User: What surface does this nanobody cover on its target, an HTH cro/C1-type domain-containing protein?

Target: MQNGRMHNRIALFRNDRNVSRRELAEAVGVNPQTIGYLERGDYNPSLELGLKIAAYFDVPVDLIFSLAPFPSLTDALRRAGDA

Starting nanobody: EVQLVESGGGLVQPGRSLTLSCAASGFTISINLLGWYRQAPGKQRELVAAVILGVTKYADSVKGRFTISRDNAKNSIYLQMNSLRPEDTALYYCAIADPERTRTGKVGSMNYWGQGTQVTVSS

Folding the sequences together gives this model.
Amino acid sequence: MQNGRMHNRIALFRNDRNVSRRELAEAVGVNPQTIGYLERGDYNPSLELGLKIAAYFDVPVDLIFSLAPFPSLTDALRRAGDA
Amino acid sequence: EVQLVESGGGLVQPGRSLTLSCAASGFTISINLLGWYRQAPGKQRELVAAVILGVTKYADSVKGRFTISRDNAKNSIYLQMNSLRPEDTALYYCAIADPERTRTGKVGSMNYWGQGTQVTVSS
Repeated sequence: MQNGRMHNRIALFRNDRNVSRRELAEAVGVNPQTIGYLERGDYNPSLELGLKIAAYFDVPVDLIFSLAPFPSLTDALRRAGDA
Repeated sequence: EVQLVESGGGLVQPGRSLTLSCAASGFTISINLLGWYRQAPGKQRELVAAVILGVTKYADSVKGRFTISRDNAKNSIYLQMNSLRPEDTALYYCAIADPERTRTGKVGSMNYWGQGTQVTVSS
């Protein structure tokens, strides 16, 4: 039975922007271990925390958190080759 | 109006390096699928390098020699080309996909293309 687990791209955005877990945690008011738990999907963030994380990266929240699986980035890159 | 302007091409000897730049205007690069393509005379355009959110793909012919990167502060995309070979001679284009297509997984052709910059590798 599914437990309502959210999908996220926190690690992808952090690495893309060269931001450490500590830097993100400080910006959004949590400890770095909390960022790690969120990245692994160990629990869902509060709406407020999710919005703070999205604002930190300056992206709409649905590009970094989703109830549905995100599209495969490998598939997107493969399709770029077909252009 | 979205514009992509490539620069940094030129004539170079085999074994040398070039850095291509692509300056974007009319929107801010963020989560876009970004790519460099090339087309030699009489050949089809081919993907050279692509990146999305730090995940990269390179054509086999350039792997280990070329590196795609970006600089968000300059709203620009780069292609570092090392150990250039005569077969790398081509018109090089940068291309960017609409962020909405990245969100939905409906990745097709790139949405925006530059006019290209010529790279010629010759003795």

Expert: It covers a mostly helical surface, where target Leu12, Phe13, Leu63, Leu73, Leu77 and Ala80 offer hydrophobic contacts alongside charged Asp16 and Arg79. All structures and binding changes described here are computed, not measured. Numbering runs sequentially along each chain, following no antibody scheme. Each trial makes substitutions in the template, the best binder so far.

User: Is Ser109→Gly expected to enhance or reduce affinity?

Expert: It is expected to do neither, so the template stays. In CDR3, serine grazes target Ala83, while glycine grazes target Arg79. Binder Leu33 gains packing on target Ala76, but binder Arg103 loses it on target Leu63.

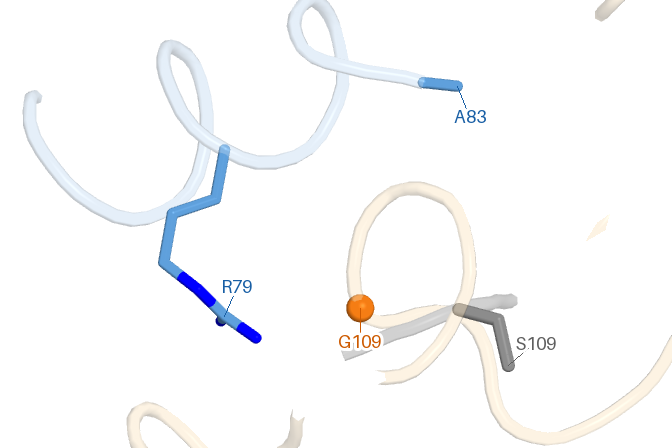
Ser109→Gly beside target Arg79 and Ala83, with the old side chain gray, the new residue orange and target residues blue. Dashes in these pictures mark polar contacts in a single prediction; the text follows the consensus of the predictions, so the two can differ.

User: Where does Ala50→Leu stand relative to the template?

Expert: Behind it in predicted binding, so alanine stays. This CDR2 residue lightly touches target Leu77 and Ala80. The variant cannot be placed reliably on the target, perhaps because leucine needs more room than the site offers.

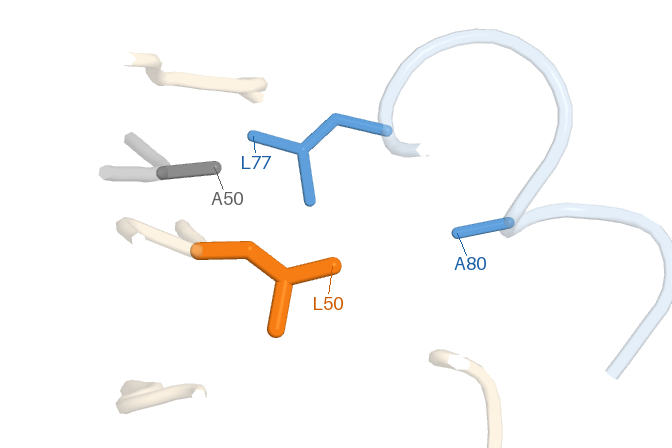
Ala50→Leu with target Leu77 and Ala80.

User: Does binding get worse or better with Thr102→Leu?

Expert: Better, the predictions say, and this becomes the template. In CDR3, threonine only brushes target Arg9 and Pro71. Leucine packs against target Leu63, and its backbone hydrogen-bonds to target Arg9. Binder Leu53 also gains contact with target Asp16. The longer, nonpolar side chain plausibly reaches a hydrophobic surface that threonine misses.

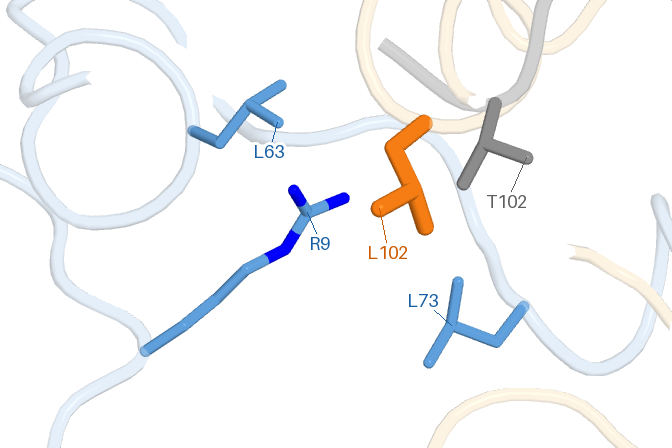
Thr102→Leu with target Arg9, Leu63 and Leu73.

User: Characterise the effect of Ser109→Thr on binding.

Expert: Neutral: modelled binding is about the same, and serine remains. Neither residue keeps a lasting contact with the target, so the extra methyl group appears to have nothing to engage.

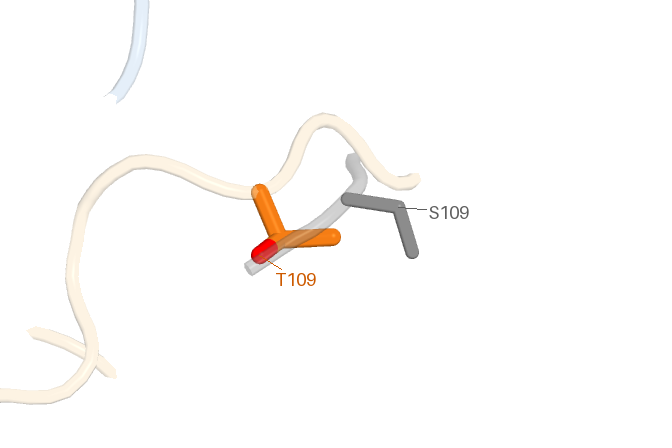
Ser109→Thr, with no target residue near enough to draw.

User: In which direction do Ala50→Phe and Thr104→Asn together push binding?

Expert: Downward, as computed, so neither is kept. Phenylalanine rests against target Leu77 and Ala80, where alanine only skims the former. Binder Leu102 gains target Leu73, but framework Tyr37 loses its hydrogen bond to the target Ala80 backbone. CDR3 position 104 grazes target Pro71 either way. Crowding at binder position 50 would fit the leucine result too, though this pair does not isolate the cause.

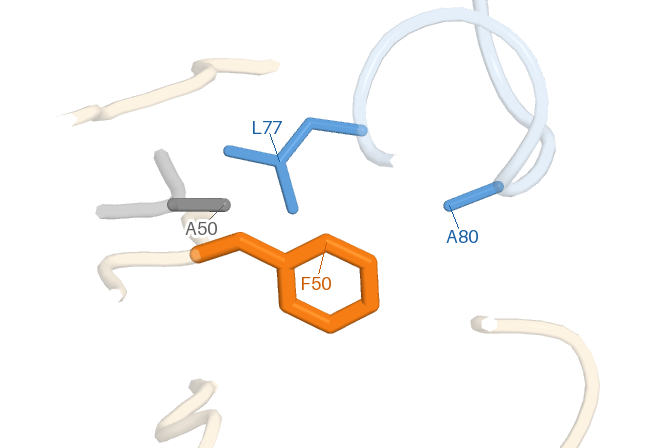
Ala50→Phe with target Leu77 and Ala80.

User: How would binding shift if the binder took on Thr56→Leu?

Expert: It is predicted not to shift, and the template holds. Both residues at this CDR2 position just brush target Leu77, suggesting that added hydrophobicity brings little unless it is buried against the target.

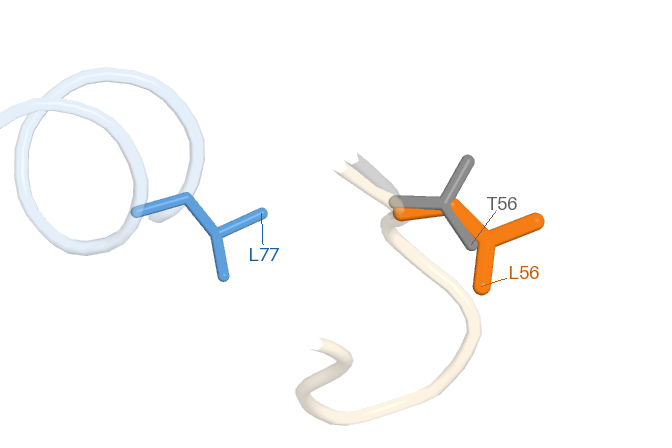
Thr56→Leu with target Leu77.

User: Is Lys57→Asn expected to be affinity-enhancing or affinity-reducing?

Expert: Expected to be neither, so lysine stays. This CDR2 lysine lies against target Leu77 and Arg78, while the shorter asparagine retains only Leu77. Binder Val107 also loses its packing on target Ala76. Those lost contacts seem dispensable here.

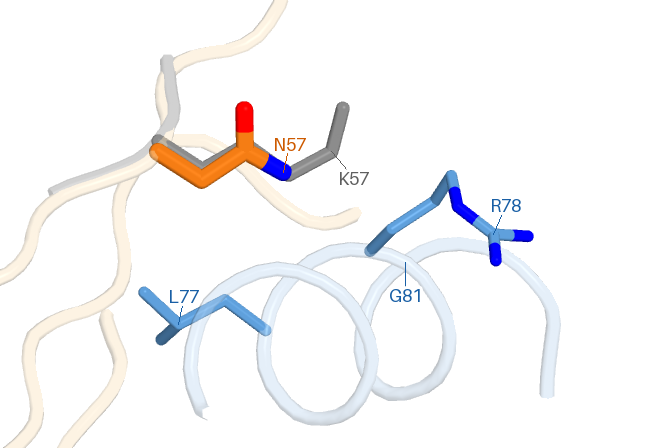
Lys57→Asn with target Leu77, Arg78 and Gly81.

User: Where does a variant with Ser30→Thr and Val55→Ile stand?

Expert: Level with the template in predicted binding, and neither is carried forward. CDR1 position 30 skims target Arg17 with either residue. In CDR2, valine contacts target Leu77, and isoleucine adds target Leu12 and Leu73. The contacts do not explain why this broader packing brings no gain.

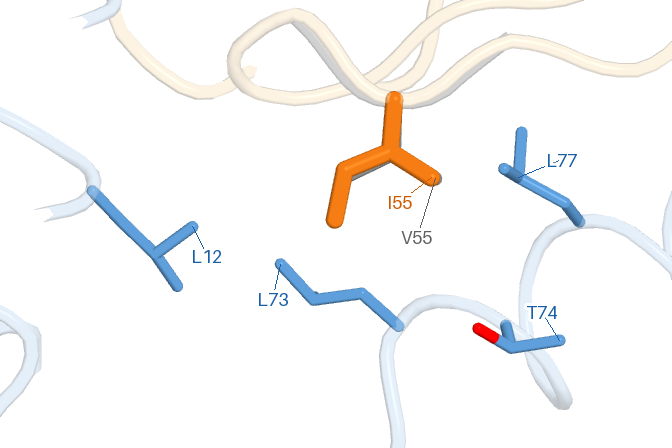
Val55→Ile with target Leu12, Leu73, Thr74 and Leu77.

User: Is binding better or worse with Gly105→Glu?

Expert: Most likely neither, by prediction, so glycine remains. This CDR3 glycine lightly touches target Pro71 and Arg79. Glutamate only grazes that arginine, forming no salt bridge despite the opposite charge, and binder Val107 loses its packing against it.

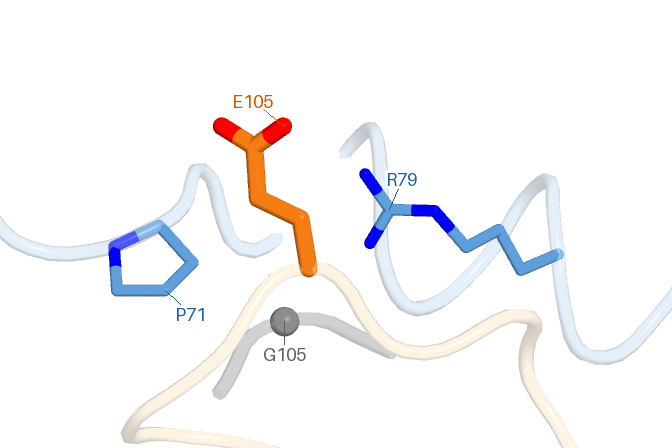
Gly105→Glu with target Pro71 and Arg79.

User: Characterise the combined effect of Leu33→Gly and Gly105→Val.

Expert: Strongly unfavourable: predicted binding suffers greatly, and both are dropped. In the template, CDR1 Leu33 brushes target Ala76, Leu77 and Ala80, and binder Gly105 brushes target Pro71 and Arg79. The variant has no dependable bound arrangement. Removing leucine may leave a cavity, or valine may restrict CDR3, but the two effects cannot be separated.

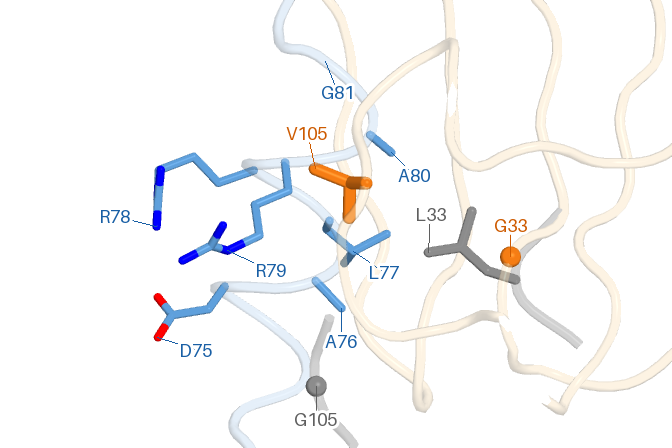
Leu33→Gly and Gly105→Val laid onto the template's pose, with target residues Asp75 through Gly81.

User: Which way does Leu53→Asn push binding?

Expert: Sharply downward in the predictions, so leucine stays. This CDR2 residue nestles against target Leu12, Phe13, Asp16 and Leu73, whereas the variant's placement is uncertain. Asparagine is similar in size but polar, so it probably cannot replace a hydrophobic anchor.

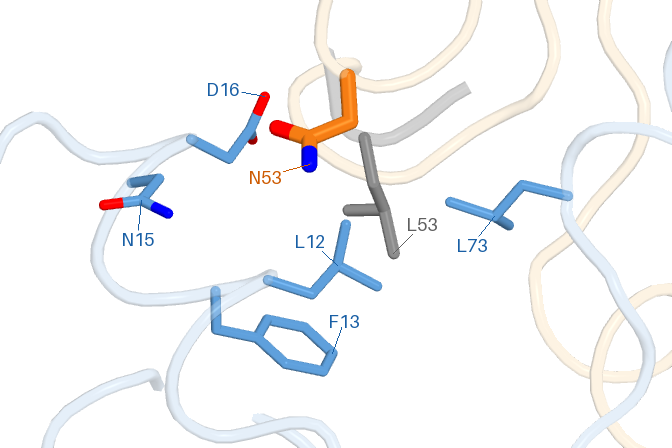
Leu53→Asn with target Leu12, Phe13, Asn15, Asp16 and Leu73.

User: How would binding shift with Leu33→Asp?

Expert: It is expected to weaken greatly, and the template is unchanged. Leucine's light contacts with target Ala76, Leu77 and Ala80 give way to an unreliable complex. Burying a charge beside these nonpolar residues is probably costly. Since the glycine-containing pair also fares badly, leucine itself may support the interface or the binder's loops.

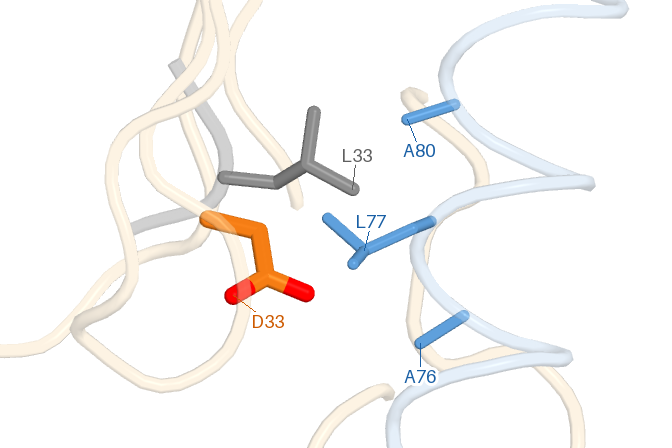
Leu33→Asp with target Ala76, Leu77 and Ala80.

User: Should Val55→Trp enhance or reduce affinity?

Expert: It is expected to reduce it, so valine stays. Tryptophan trades valine's contact with target Leu77 for target Leu12 and Leu73. Binder Tyr37 gains target Ala83, but binder Leu53, Lys57 and Val107 lose packing on target Leu73, Arg78 and Ala76, respectively. With isoleucine tolerated, the bulky ring plausibly displaces its neighbours.

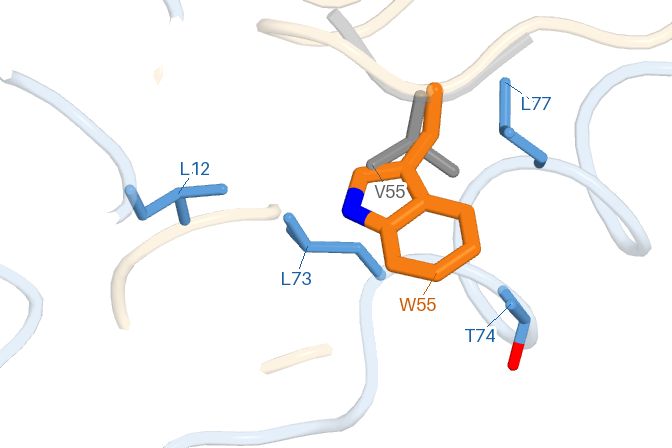
Val55→Trp with target Leu12, Leu73, Thr74 and Leu77.

User: How does Gly105→Ser compare with the template?

Expert: Level in computed binding, so it is not adopted. Glycine's glancing contacts with target Pro71 and Arg79 become a hydrogen bond from the serine backbone to that arginine. Such a bond may merely replace one to water.

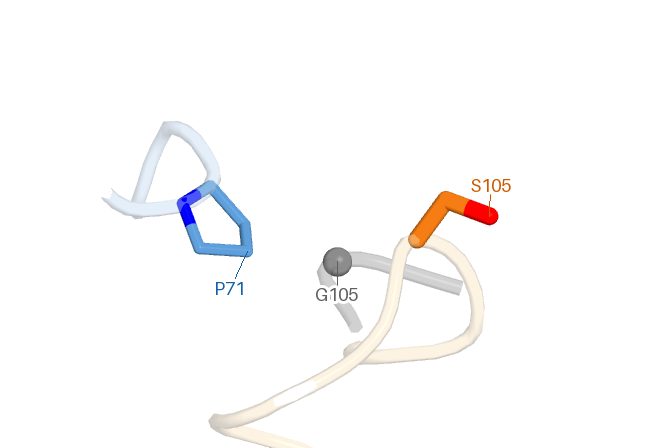
Gly105→Ser with target Pro71.

User: Does binding get worse or better with Ile31→Thr plus Gly108→Asp?

Expert: Better, as modelled, and both enter the template. In CDR1, threonine keeps isoleucine's contact with target Phe13 but gives up target Leu63. In CDR3, aspartate grazes target Ala83, where glycine has no stable partner. Binder Leu102 gains packing on target Arg9, while framework Arg70 loses its salt bridge to target Asp16 and binder Val107 its packing on target Arg79. These contacts do not readily explain the gain, and neither substitution can be credited alone.

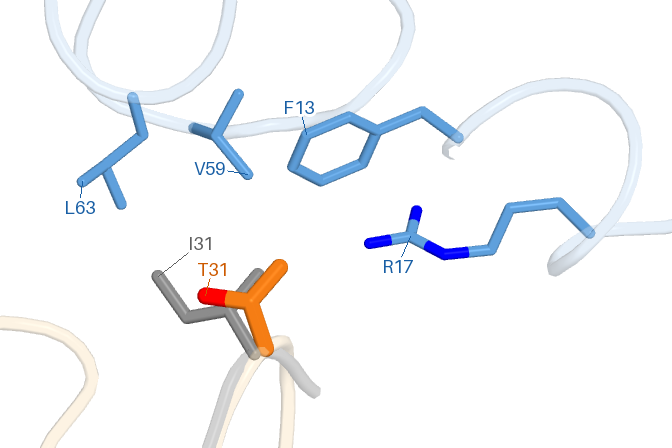
Ile31→Thr with target Phe13, Arg17, Val59 and Leu63.

User: Characterise the effect of Arg101→Val.

Expert: Favourable: predicted binding improves, making this the template. The CDR3 arginine has no persistent target contact, while valine just reaches target Ala76. Binder Leu33 loses packing on that alanine, and the binder Gly105 backbone gains a hydrogen bond to target Arg79. A compact, uncharged residue may help the loop settle.

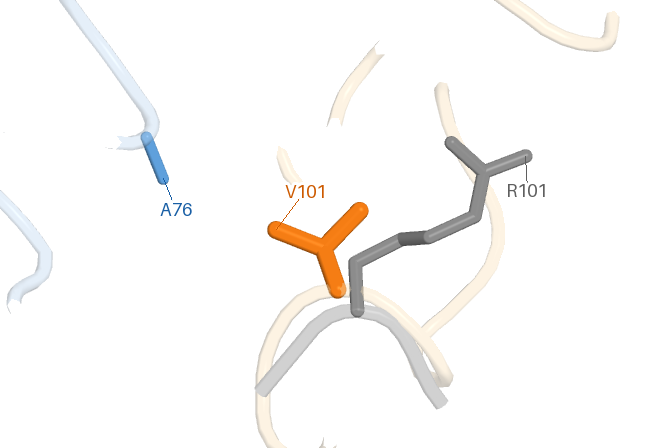
Arg101→Val with target Ala76.

User: In which direction does Val107→Glu push binding?

Expert: Downward, by prediction, so valine is retained. This CDR3 valine sits against target Ala76, Arg79 and Ala80. Glutamate holds none of them steadily, although binder Leu33 regains target Ala76. Despite the nearby arginine, the site seems to prefer nonpolar packing to an opposite charge.

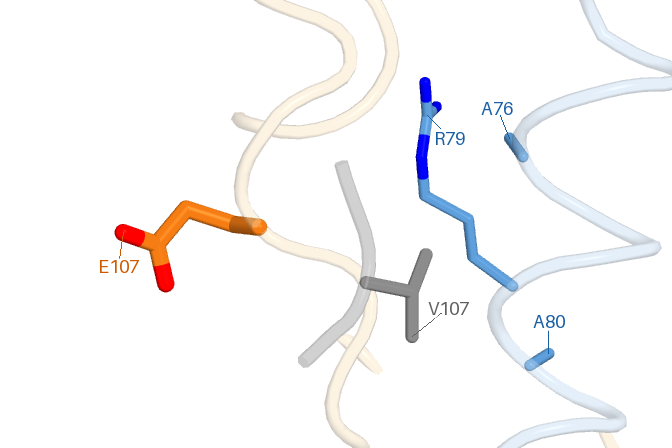
Val107→Glu with target Ala76, Arg79 and Ala80.

User: Which design ranks highest overall?

Expert: The one carrying Ile31→Thr, Arg101→Val, Thr102→Leu and Gly108→Asp. Its predicted binding is far better than the starting nanobody's, and its interface is modelled with confidence.

Its sequence: EVQLVESGGGLVQPGRSLTLSCAASGFTISTNLLGWYRQAPGKQRELVAAVILGVTKYADSVKGRFTISRDNAKNSIYLQMNSLRPEDTALYYCAIADPEVLRTGKVDSMNYWGQGTQVTVSS

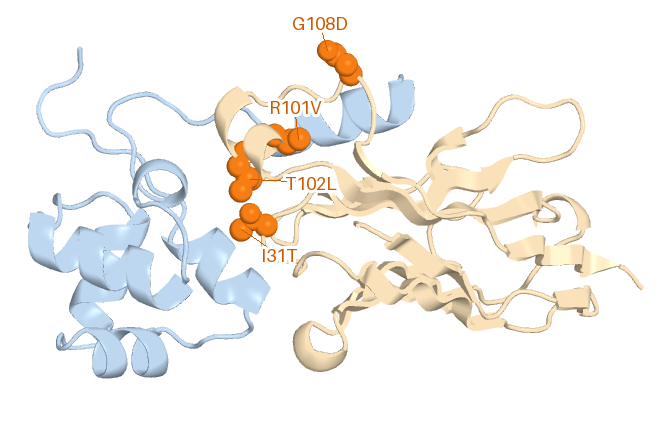
The whole final complex, with the target pale blue, the binder pale orange and side chains that differ from the start as orange spheres.

User: What does this target want from a binder?

Expert: The predictions favor moderately sized hydrophobic side chains against its helices. Binder Leu53 covers target Phe13 and Leu73, binder Ile52 and Val55 meet target Leu73 and Leu77, and binder Leu33 meets target Leu77 and Ala80. Framework Leu47 lies on target Ala80 and Gly81. In CDR3, they favor Leu102 against target Leu63, Val107 against target Ala76, Arg79 and Ala80, and valine over arginine at 101. Binder Thr31 and Asp108 are supported only as a pair.

Polar contacts complete the modelled interface. The backbones of binder Gly54, Leu102 and Gly105 hydrogen-bond to target Asp16, Arg9 and Arg79, respectively, and binder Tyr37 to the target Ala80 backbone. In the final complex, binder Arg70 again forms a salt bridge with target Asp16, and binder Arg103 forms one with target Asp62.

The substitutions tried at binder positions 56, 57 and 109 make little predicted difference. The predictions favor keeping Ala50 small and Leu33 in place, and avoiding a bulky ring at 55, a polar residue at 53, or a negative charge at 33 or 107.